Design review of a minibinder against holo-[acyl-carrier-protein] synthase

The site on this Sphingobacteriaceae holo-[acyl-carrier-protein] synthase posed a problem of mixed chemistry. Its strands displayed aliphatic and aromatic side chains beside serines, an asparagine and charged groups, so a binder had to cover greasy surface without leaving polar atoms buried and unpaired. All structures and binding effects described here were computed, not measured.

Target sequence: MMKNDILNIPDGLIIQGHTHVGNDLVFIPDFQKSLTEDFKRKVYTSNELAYCERFDDSIIRYASTWAAKEAVYKALKQFDPSAISWKKIEISREKIAGKPAAIIHGQKLNYTISLSISHDGEYAWAIALLMPGI

Starting binder sequence: STREEISVKLAKKHEKDIYAMVAEGAFTTKQAYMMFQNMKDFFPDNKLFVKAIDPVLAELRARIAAEEAAQ

Structure prediction before any mutation:
């Protein structure tokens, strides 16, 4: 949440203090220049690699997965400054009827993560909402 | 510009997805408002995007008000 200014929100619009939002827009041609084999090994889980490589348009899948990881990372860093590797933020698309999901490994986070990912033309965009869990 | 036009198209795709998630109960109307406000704050100088987003924020404000009045 880059700016939480309650005074700019109409009465009845109480922003939950524990909810955090992040987004990331990726220009795919520039991203493609960074998508080396070393980058793939450092950033993506084996599940994510397998997903992205199943498609003829794999670069779009890599870019949208990266946008999603960045969106989650940005939201997470609003309240948890500890170091985290990109592989620990795993984006899953295996649910047939469901939305893409994010899983944060190796930490006990009591947060629910909602994620929206889109692409069009040369851009991929993701937005993530981290809510305190029940 | 092409970037501005694409950002509007992407915002519309996110709008459809986010409204569906609200309808499914994944999060509240207030939380949807936070998501769209976050996107608008990311693009303060993108006039086409801001023009596309402001009606969404207004609609969400109205829905929140109606929901609270119904409590």
């Amino acid at each position: 949440m880059m700016k939480n200014d309650i005074l700019n929100i109409p009465d009845g619009l109480i922003i939950q203090g524990h909810t955090h939002v992040g987004n990331d827009l990726v220009f795919i041609p520039d991203f493609q220049k960074s998508l080396t084999e070393d980058f793939k090994r450092k950033v993506y889980t084996s599940n994510e690699l397998a997903y992205c490589e199943r498609f003829d348009d794999s670069i779009i899948r890599y870019a949208s997965t990266w946008a999603a990881k960045e969106a989650v990372y940005k939201a997470l860093k609003q309240f948890d400054p500890s170091a985290i590797s990109w592989k620990k933020i795993e984006i899953s698309r295996e649910k047939i009827a469901g939305k893409p999901a994010a899983i944060i490994h190796g930490q006990k986070l009591n947060y629910t993560i909602s994620l929206s990912i889109s692409h069009d033309g040369e851009y991929a965009w993701a937005i993530a909402l981290l809510m305190p869990g029940i | 510009s092409t970037r501005e036009e694409i950002s509007v198209k992407l915002a519309k795709k996110h709008e459809k997805d986010i409204y569906a998630m609200v309808a499914e109960g994944a999060f509240t109307t207030k939380q949807a408002y936070m998501m769209f406000q976050n996107m608008k704050d990311f693009f303060p100088d993108n006039k086409l995007f801001v023009k596309a987003i402001d009606p969404v924020l207004a609609e969400l404000r109205a829905r929140i008000a109606a929901e609270e009045a119904a409590q």

The 71-residue binder laid its first helix along target residues S116 to D120 and its second across target V21, N23, I127 and L129, while its third reached target W125. Each step was a variant ranked against the baseline, the best design up to that point.

The first step combined K30→Y and M35→Y in the binder's second helix. K30 had no lasting contact, whereas M35 lay against target V21, I127 and L129. What the pair did was sharply reduce predicted binding. The variant could not be placed reliably on the target. Crowding by a rigid ring at position 35 was plausible, but the changes were not separated.

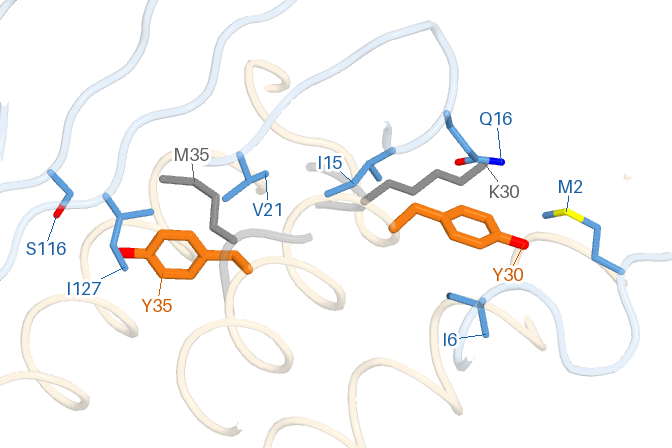
K30→Y and M35→Y, with old side chains gray, new ones orange and target residues, including V21, S116 and I127, blue. Only one of the repeated predictions is pictured each time, with dashes for its possible hydrogen bonds; some don't hold up in repeat predictions, and the text doesn't count them.

F49→W changed a third-helix residue that rested on target W125. Under this change, the modelled interface became much weaker. The tryptophan still touched W125, but binder M21, Q31 and M34 lost contact with target K99, M131 and V21 respectively, and M34 reached target L13. The larger ring may have disturbed the seating of the whole binder.

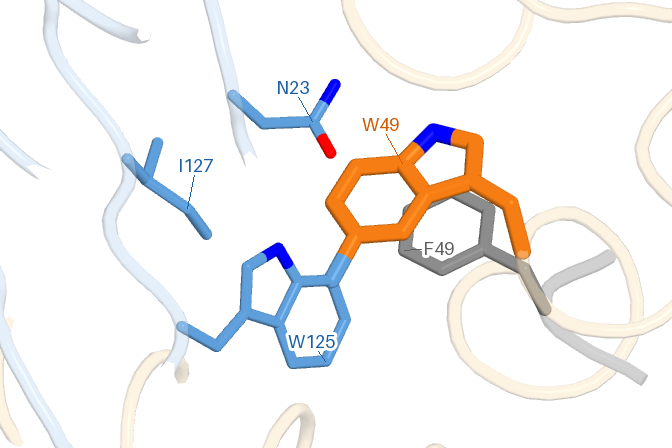
F49→W near target N23, W125 and I127, with the old binder laid onto the new pose.

N38→D altered a second-helix residue that touched target V21 and hydrogen-bonded to its backbone and to target N23. There was reason to expect far weaker binding. The binder shifted, and the aspartate instead met target T19, bonding to its backbone. Aspartate adds a charge and lacks the amide's hydrogen-bond donor, which probably made the original arrangement untenable.

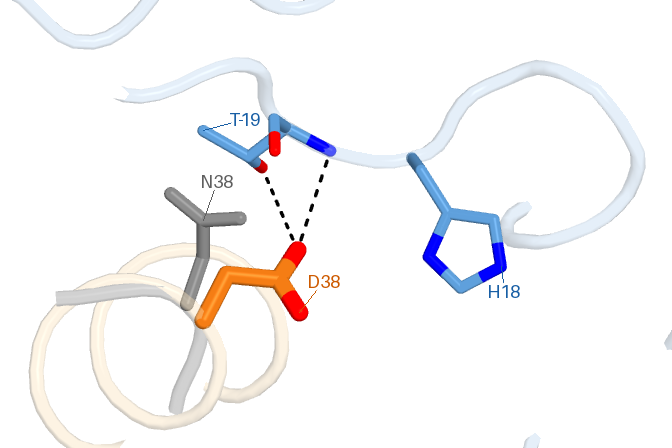
N38→D near target H18 and T19, with the old binder laid onto the new pose.

F49→Y added a hydroxyl to the binder ring that met target W125. Its predicted effect was a large loss of binding. No dependable pose emerged, so the cause stayed uncertain, though the position may have had little room for anything larger than phenylalanine.

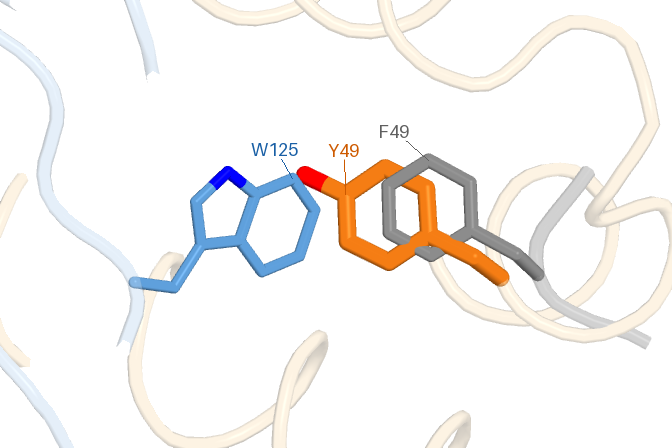
F49→Y beside target W125, with the variant laid onto the earlier design's pose.

L10→N replaced a first-helix leucine nestled against target S118, H119, D120 and W125. With this change, the computed interface became far weaker. The binder found no convincing placement. Although several of its neighbors were polar, the leucine had probably supplied nonpolar cover for the target's tryptophan that an amide could not.

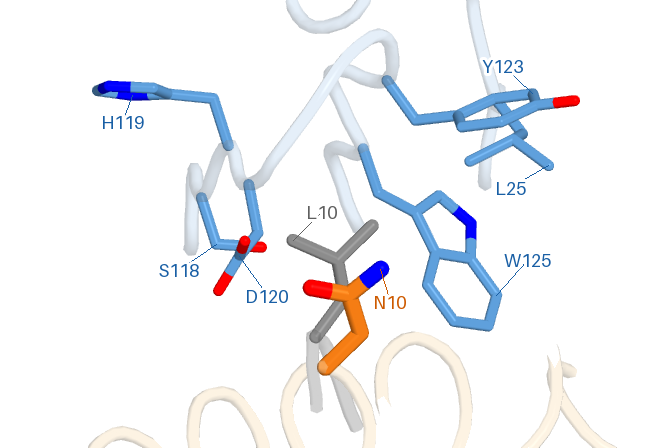
L10→N among target S118, H119, D120 and W125, with the variant laid onto the earlier design's pose.

I6→K and M39→Y came together. Binder I6, in the first helix, touched target D120 and Y123, and binder M39, in the second, covered target W125 and I127. The prediction gave reason to expect much weaker binding, and the bound geometry was unresolved. Either a charge at a packing position or a bulky ring over the strands could have been responsible.

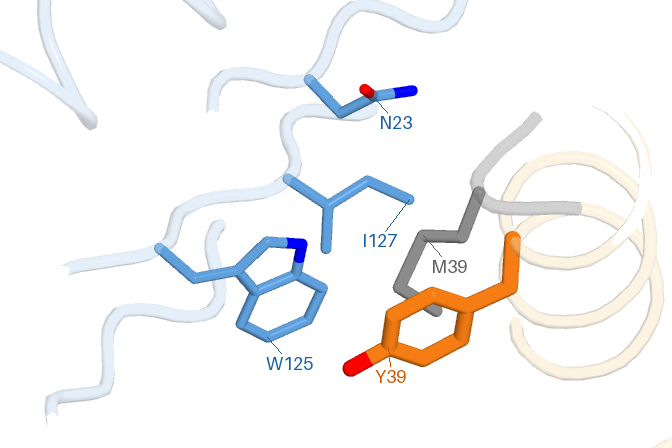
M39→Y with target N23, W125 and I127.

H14→L was paired with M34→K. Binder H14, in the first helix, hydrogen-bonded to target S116, S118 and the W125 backbone while also touching target I117 and I127. Binder M34, in the second, lay on target T19 and V21. What these changes did was cut predicted binding severely. No trustworthy complex was obtained, and this step could not distinguish lost hydrogen bonds from the cost of a charge beside valine.

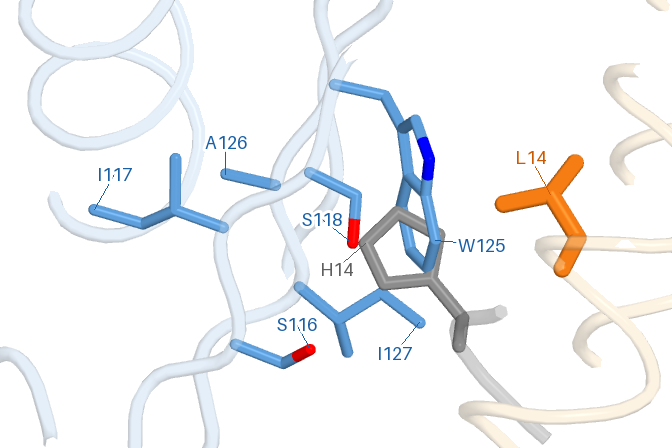
H14→L with target S116, S118, W125 and I127.

S7→L changed a first-helix serine that only grazed target W125. Under this change, the modelled interface became much stronger. The leucine packed against both target L25 and W125, probably burying hydrophobic surface that the short, polar serine had left uncovered. This variant became the baseline.

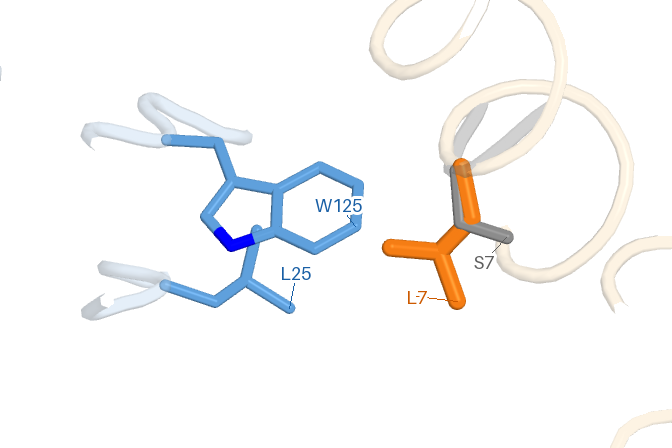
S7→L with target L25 and W125.

F27→I changed the loop between the binder's first two helices, where phenylalanine leaned on target S114 and L129. There was reason to expect a steep fall in binding. No reliable pose was available to explain it, but a shorter, branched side chain may have been unable to span the surface the ring had covered.

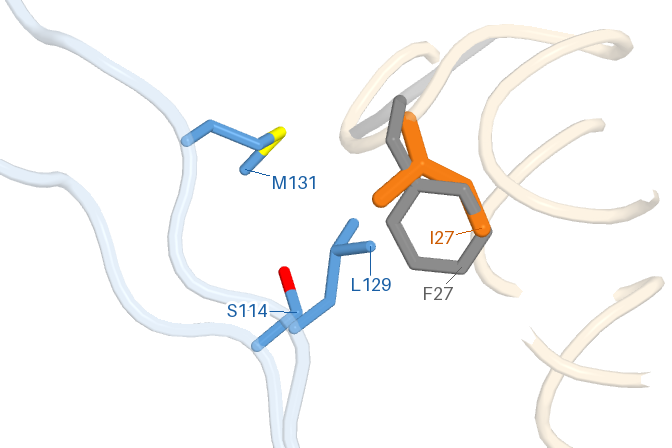
F27→I near target S114, L129 and M131, with the variant laid onto the earlier design's pose.

H14→L was then made alone, replacing the binder histidine bonded to target S116, S118 and the W125 backbone. What it did was greatly reduce predicted binding. Leucine still touched target S116, I117, S118 and W125, but the hydrogen bonds and the contact with target I127 were gone. This patch apparently needed a polar partner, since covering hydroxyls without pairing them is costly.

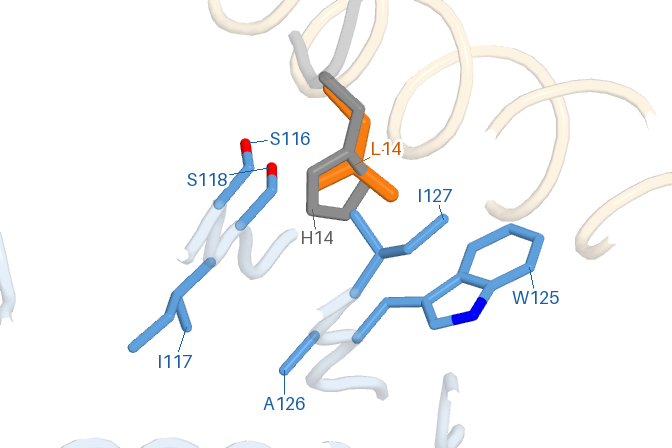
H14→L with target S116, I117, S118 and W125.

F42→I replaced a second-helix ring that sat against target N23. Under this change, the computed interface became weaker. Isoleucine touched target N23 and W125, and binder R3 and L10 made new contacts with target Y123. However, binder K9 left target D120, binder F43 left target W125, and binder N38 lost its bond to the target V21 backbone. The branched side chain may have unsettled its neighbors, though no single loss clearly explained the result.

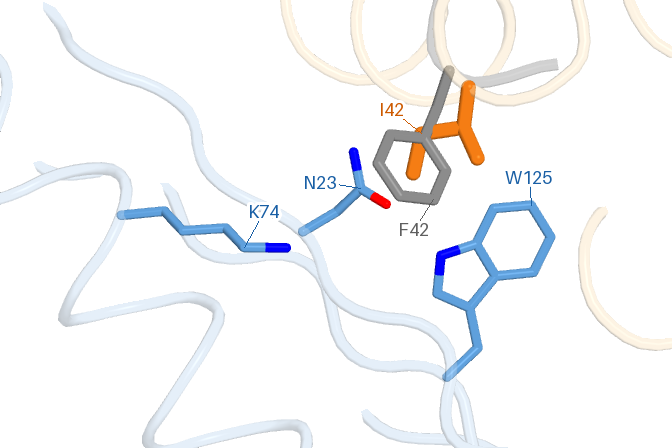
F42→I with target N23, K74 and W125.

I6→L moved a methyl branch in the binder residue that touched target D120 and Y123. There were grounds to expect far weaker binding. Leucine kept both partners and added target G121, and binder R3 gained a hydrogen bond to target Y123, while binder K9 and F27 parted from target D120 and L129 respectively. These modest shifts did not account for so large a penalty.

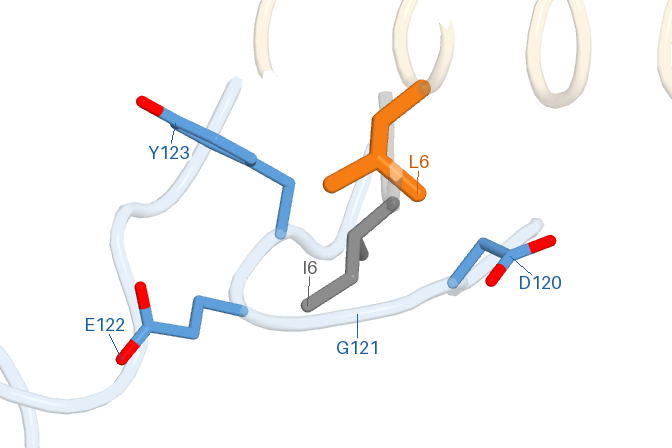
I6→L with target D120, G121, E122 and Y123.

L7→D was combined with Q31→T. Binder L7 covered target L25 and W125, while binder Q31, in the second helix, hydrogen-bonded to target T19 and touched target L129. Their joint effect was a large drop in predicted binding, with no well-defined complex. A carboxylate on the hydrophobic patch was a likely cause, but threonine's shorter reach could also have mattered.

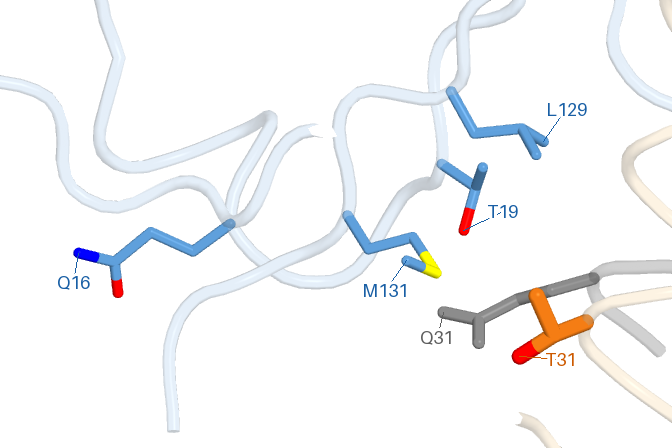
Q31→T with target Q16, T19, L129 and M131.

F43→Y changed a ring in the loop after the binder's second helix, where it lay on target L25 and W125. Under this change, the modelled interface became neither clearly stronger nor weaker. Tyrosine kept both contacts, suggesting room for the hydroxyl, although binder N38 lost its bond to the target V21 backbone. The baseline retained phenylalanine.

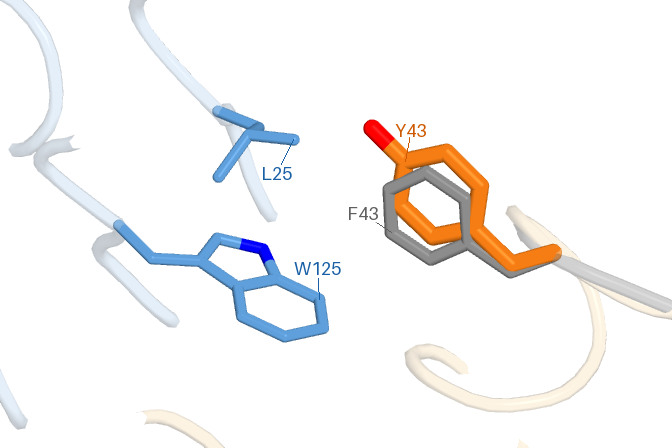
F43→Y beside target L25 and W125, with the old binder laid onto the new pose.

M35→I replaced the binder methionine lying across target V21, I127 and L129. There was reason to expect weaker binding. Isoleucine reached the same residues, and binder N38 again lost its bond to the target backbone, though that loss had carried no evident cost with F43→Y. Flexible methionine may simply have fitted this surface, and its own helix, better than a β-branched residue.

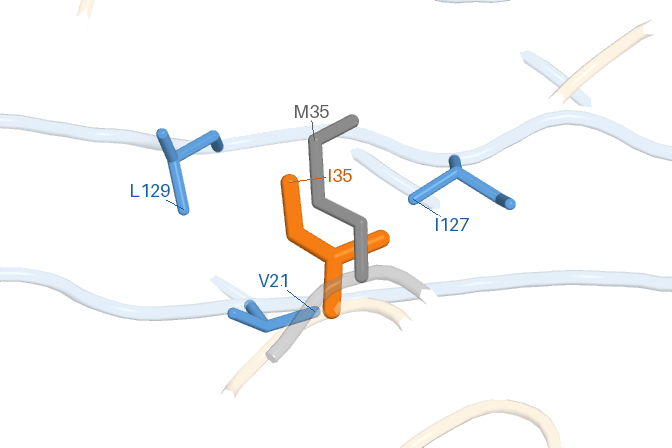
M35→I with target V21, I127 and L129.

A26→E changed a binder loop alanine that only brushed target M131. What it did was boost predicted binding. The glutamate formed a salt bridge with target K99 and lay against target S114, hydrogen-bonding to it, while binder F27 lost contact with target L129. Pairing those polar groups probably outweighed the lost packing. The change joined L7 in the baseline.

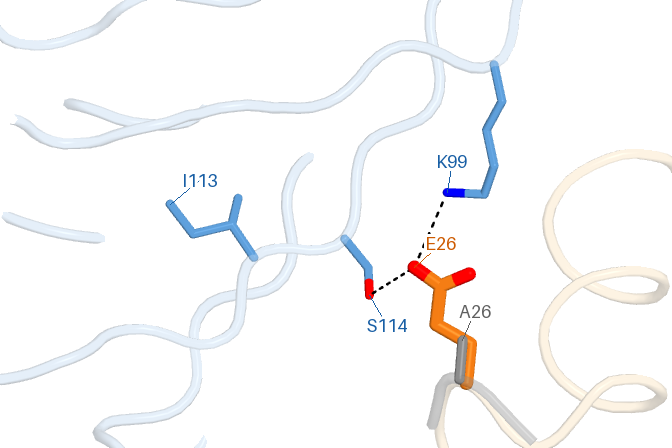
A26→E with target K99, I113 and S114.

F42→S and F49→L were made together. In this baseline, binder F42 only skimmed target N23 and K74, and binder F49 rested on target W125. Under the pair, the computed interface became stronger. Serine hydrogen-bonded to N23, leucine kept the W125 contact, and binder L10 reached target Y123. A polar partner for the asparagine, less bulk beside the tryptophan, or both could have helped. The two changes were carried forward together.

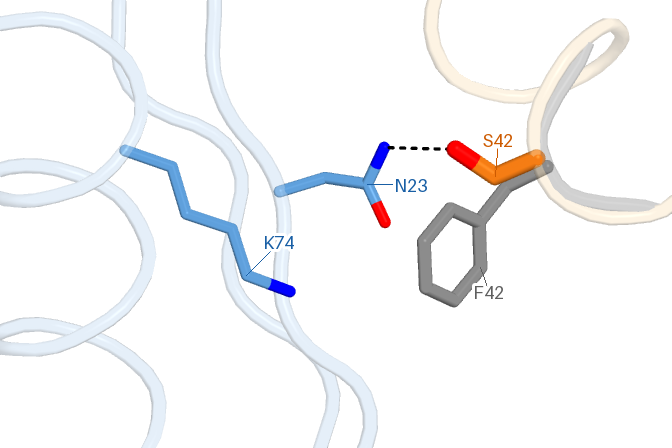
F42→S with target N23 and K74.

T29→S removed a methyl group from a second-helix residue with no persistent target contact. There was reason to expect binding to stay about the same. Serine likewise stayed off the target, which probably explained the indifference, and the baseline kept threonine.

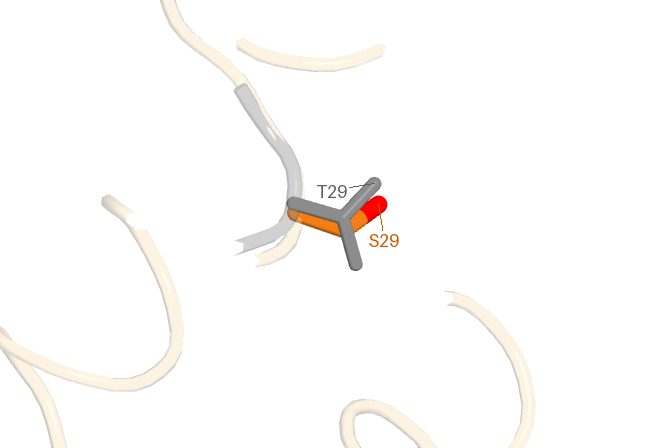
T29→S, with no target residue close enough to be drawn.

The best design overall carried S7→L, A26→E, F42→S and F49→L. It ranked far above the start in predicted binding, and its interface was modelled with confidence.

Final binder sequence: STREEILVKLAKKHEKDIYAMVAEGEFTTKQAYMMFQNMKDSFPDNKLLVKAIDPVLAELRARIAAEEAAQ

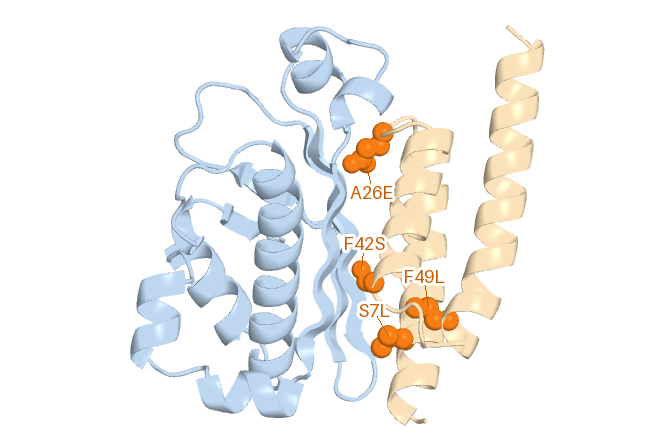
The final complex, with the target pale blue, the binder pale orange and side chains that differ from the start as orange spheres.

The predictions favored a binder that gave close hydrophobic cover to target L25 and W125. Leucine suited binder positions 7 and 10, and either phenylalanine or tyrosine served at 43. Position 49 accepted leucine, at least alongside serine at 42, but neither tyrosine nor tryptophan. Elsewhere, shape appeared to matter as much as greasiness: isoleucine was preferred to leucine at binder position 6, phenylalanine to isoleucine at 27, and methionine to isoleucine at 35, over target V21, I127 and L129. Binder Q31, M34 and M39 also lay in the interface, but were changed only in pairs, so their individual requirements remained open.

At the target's polar groups, the predictions favored matched partners: binder H14 for target S116 and S118, binder N38 for target N23 and the V21 backbone, and binder E26 for target K99 and S114. Binder S42 fitted that pattern at target N23, although its contribution was never isolated. The predictions argued against trading the histidine's hydrogen bonds for plain packing, placing an acid at binder position 38, making position 10 polar, enlarging the ring at 49, or assuming that hydrophobic side chains of similar size were interchangeable.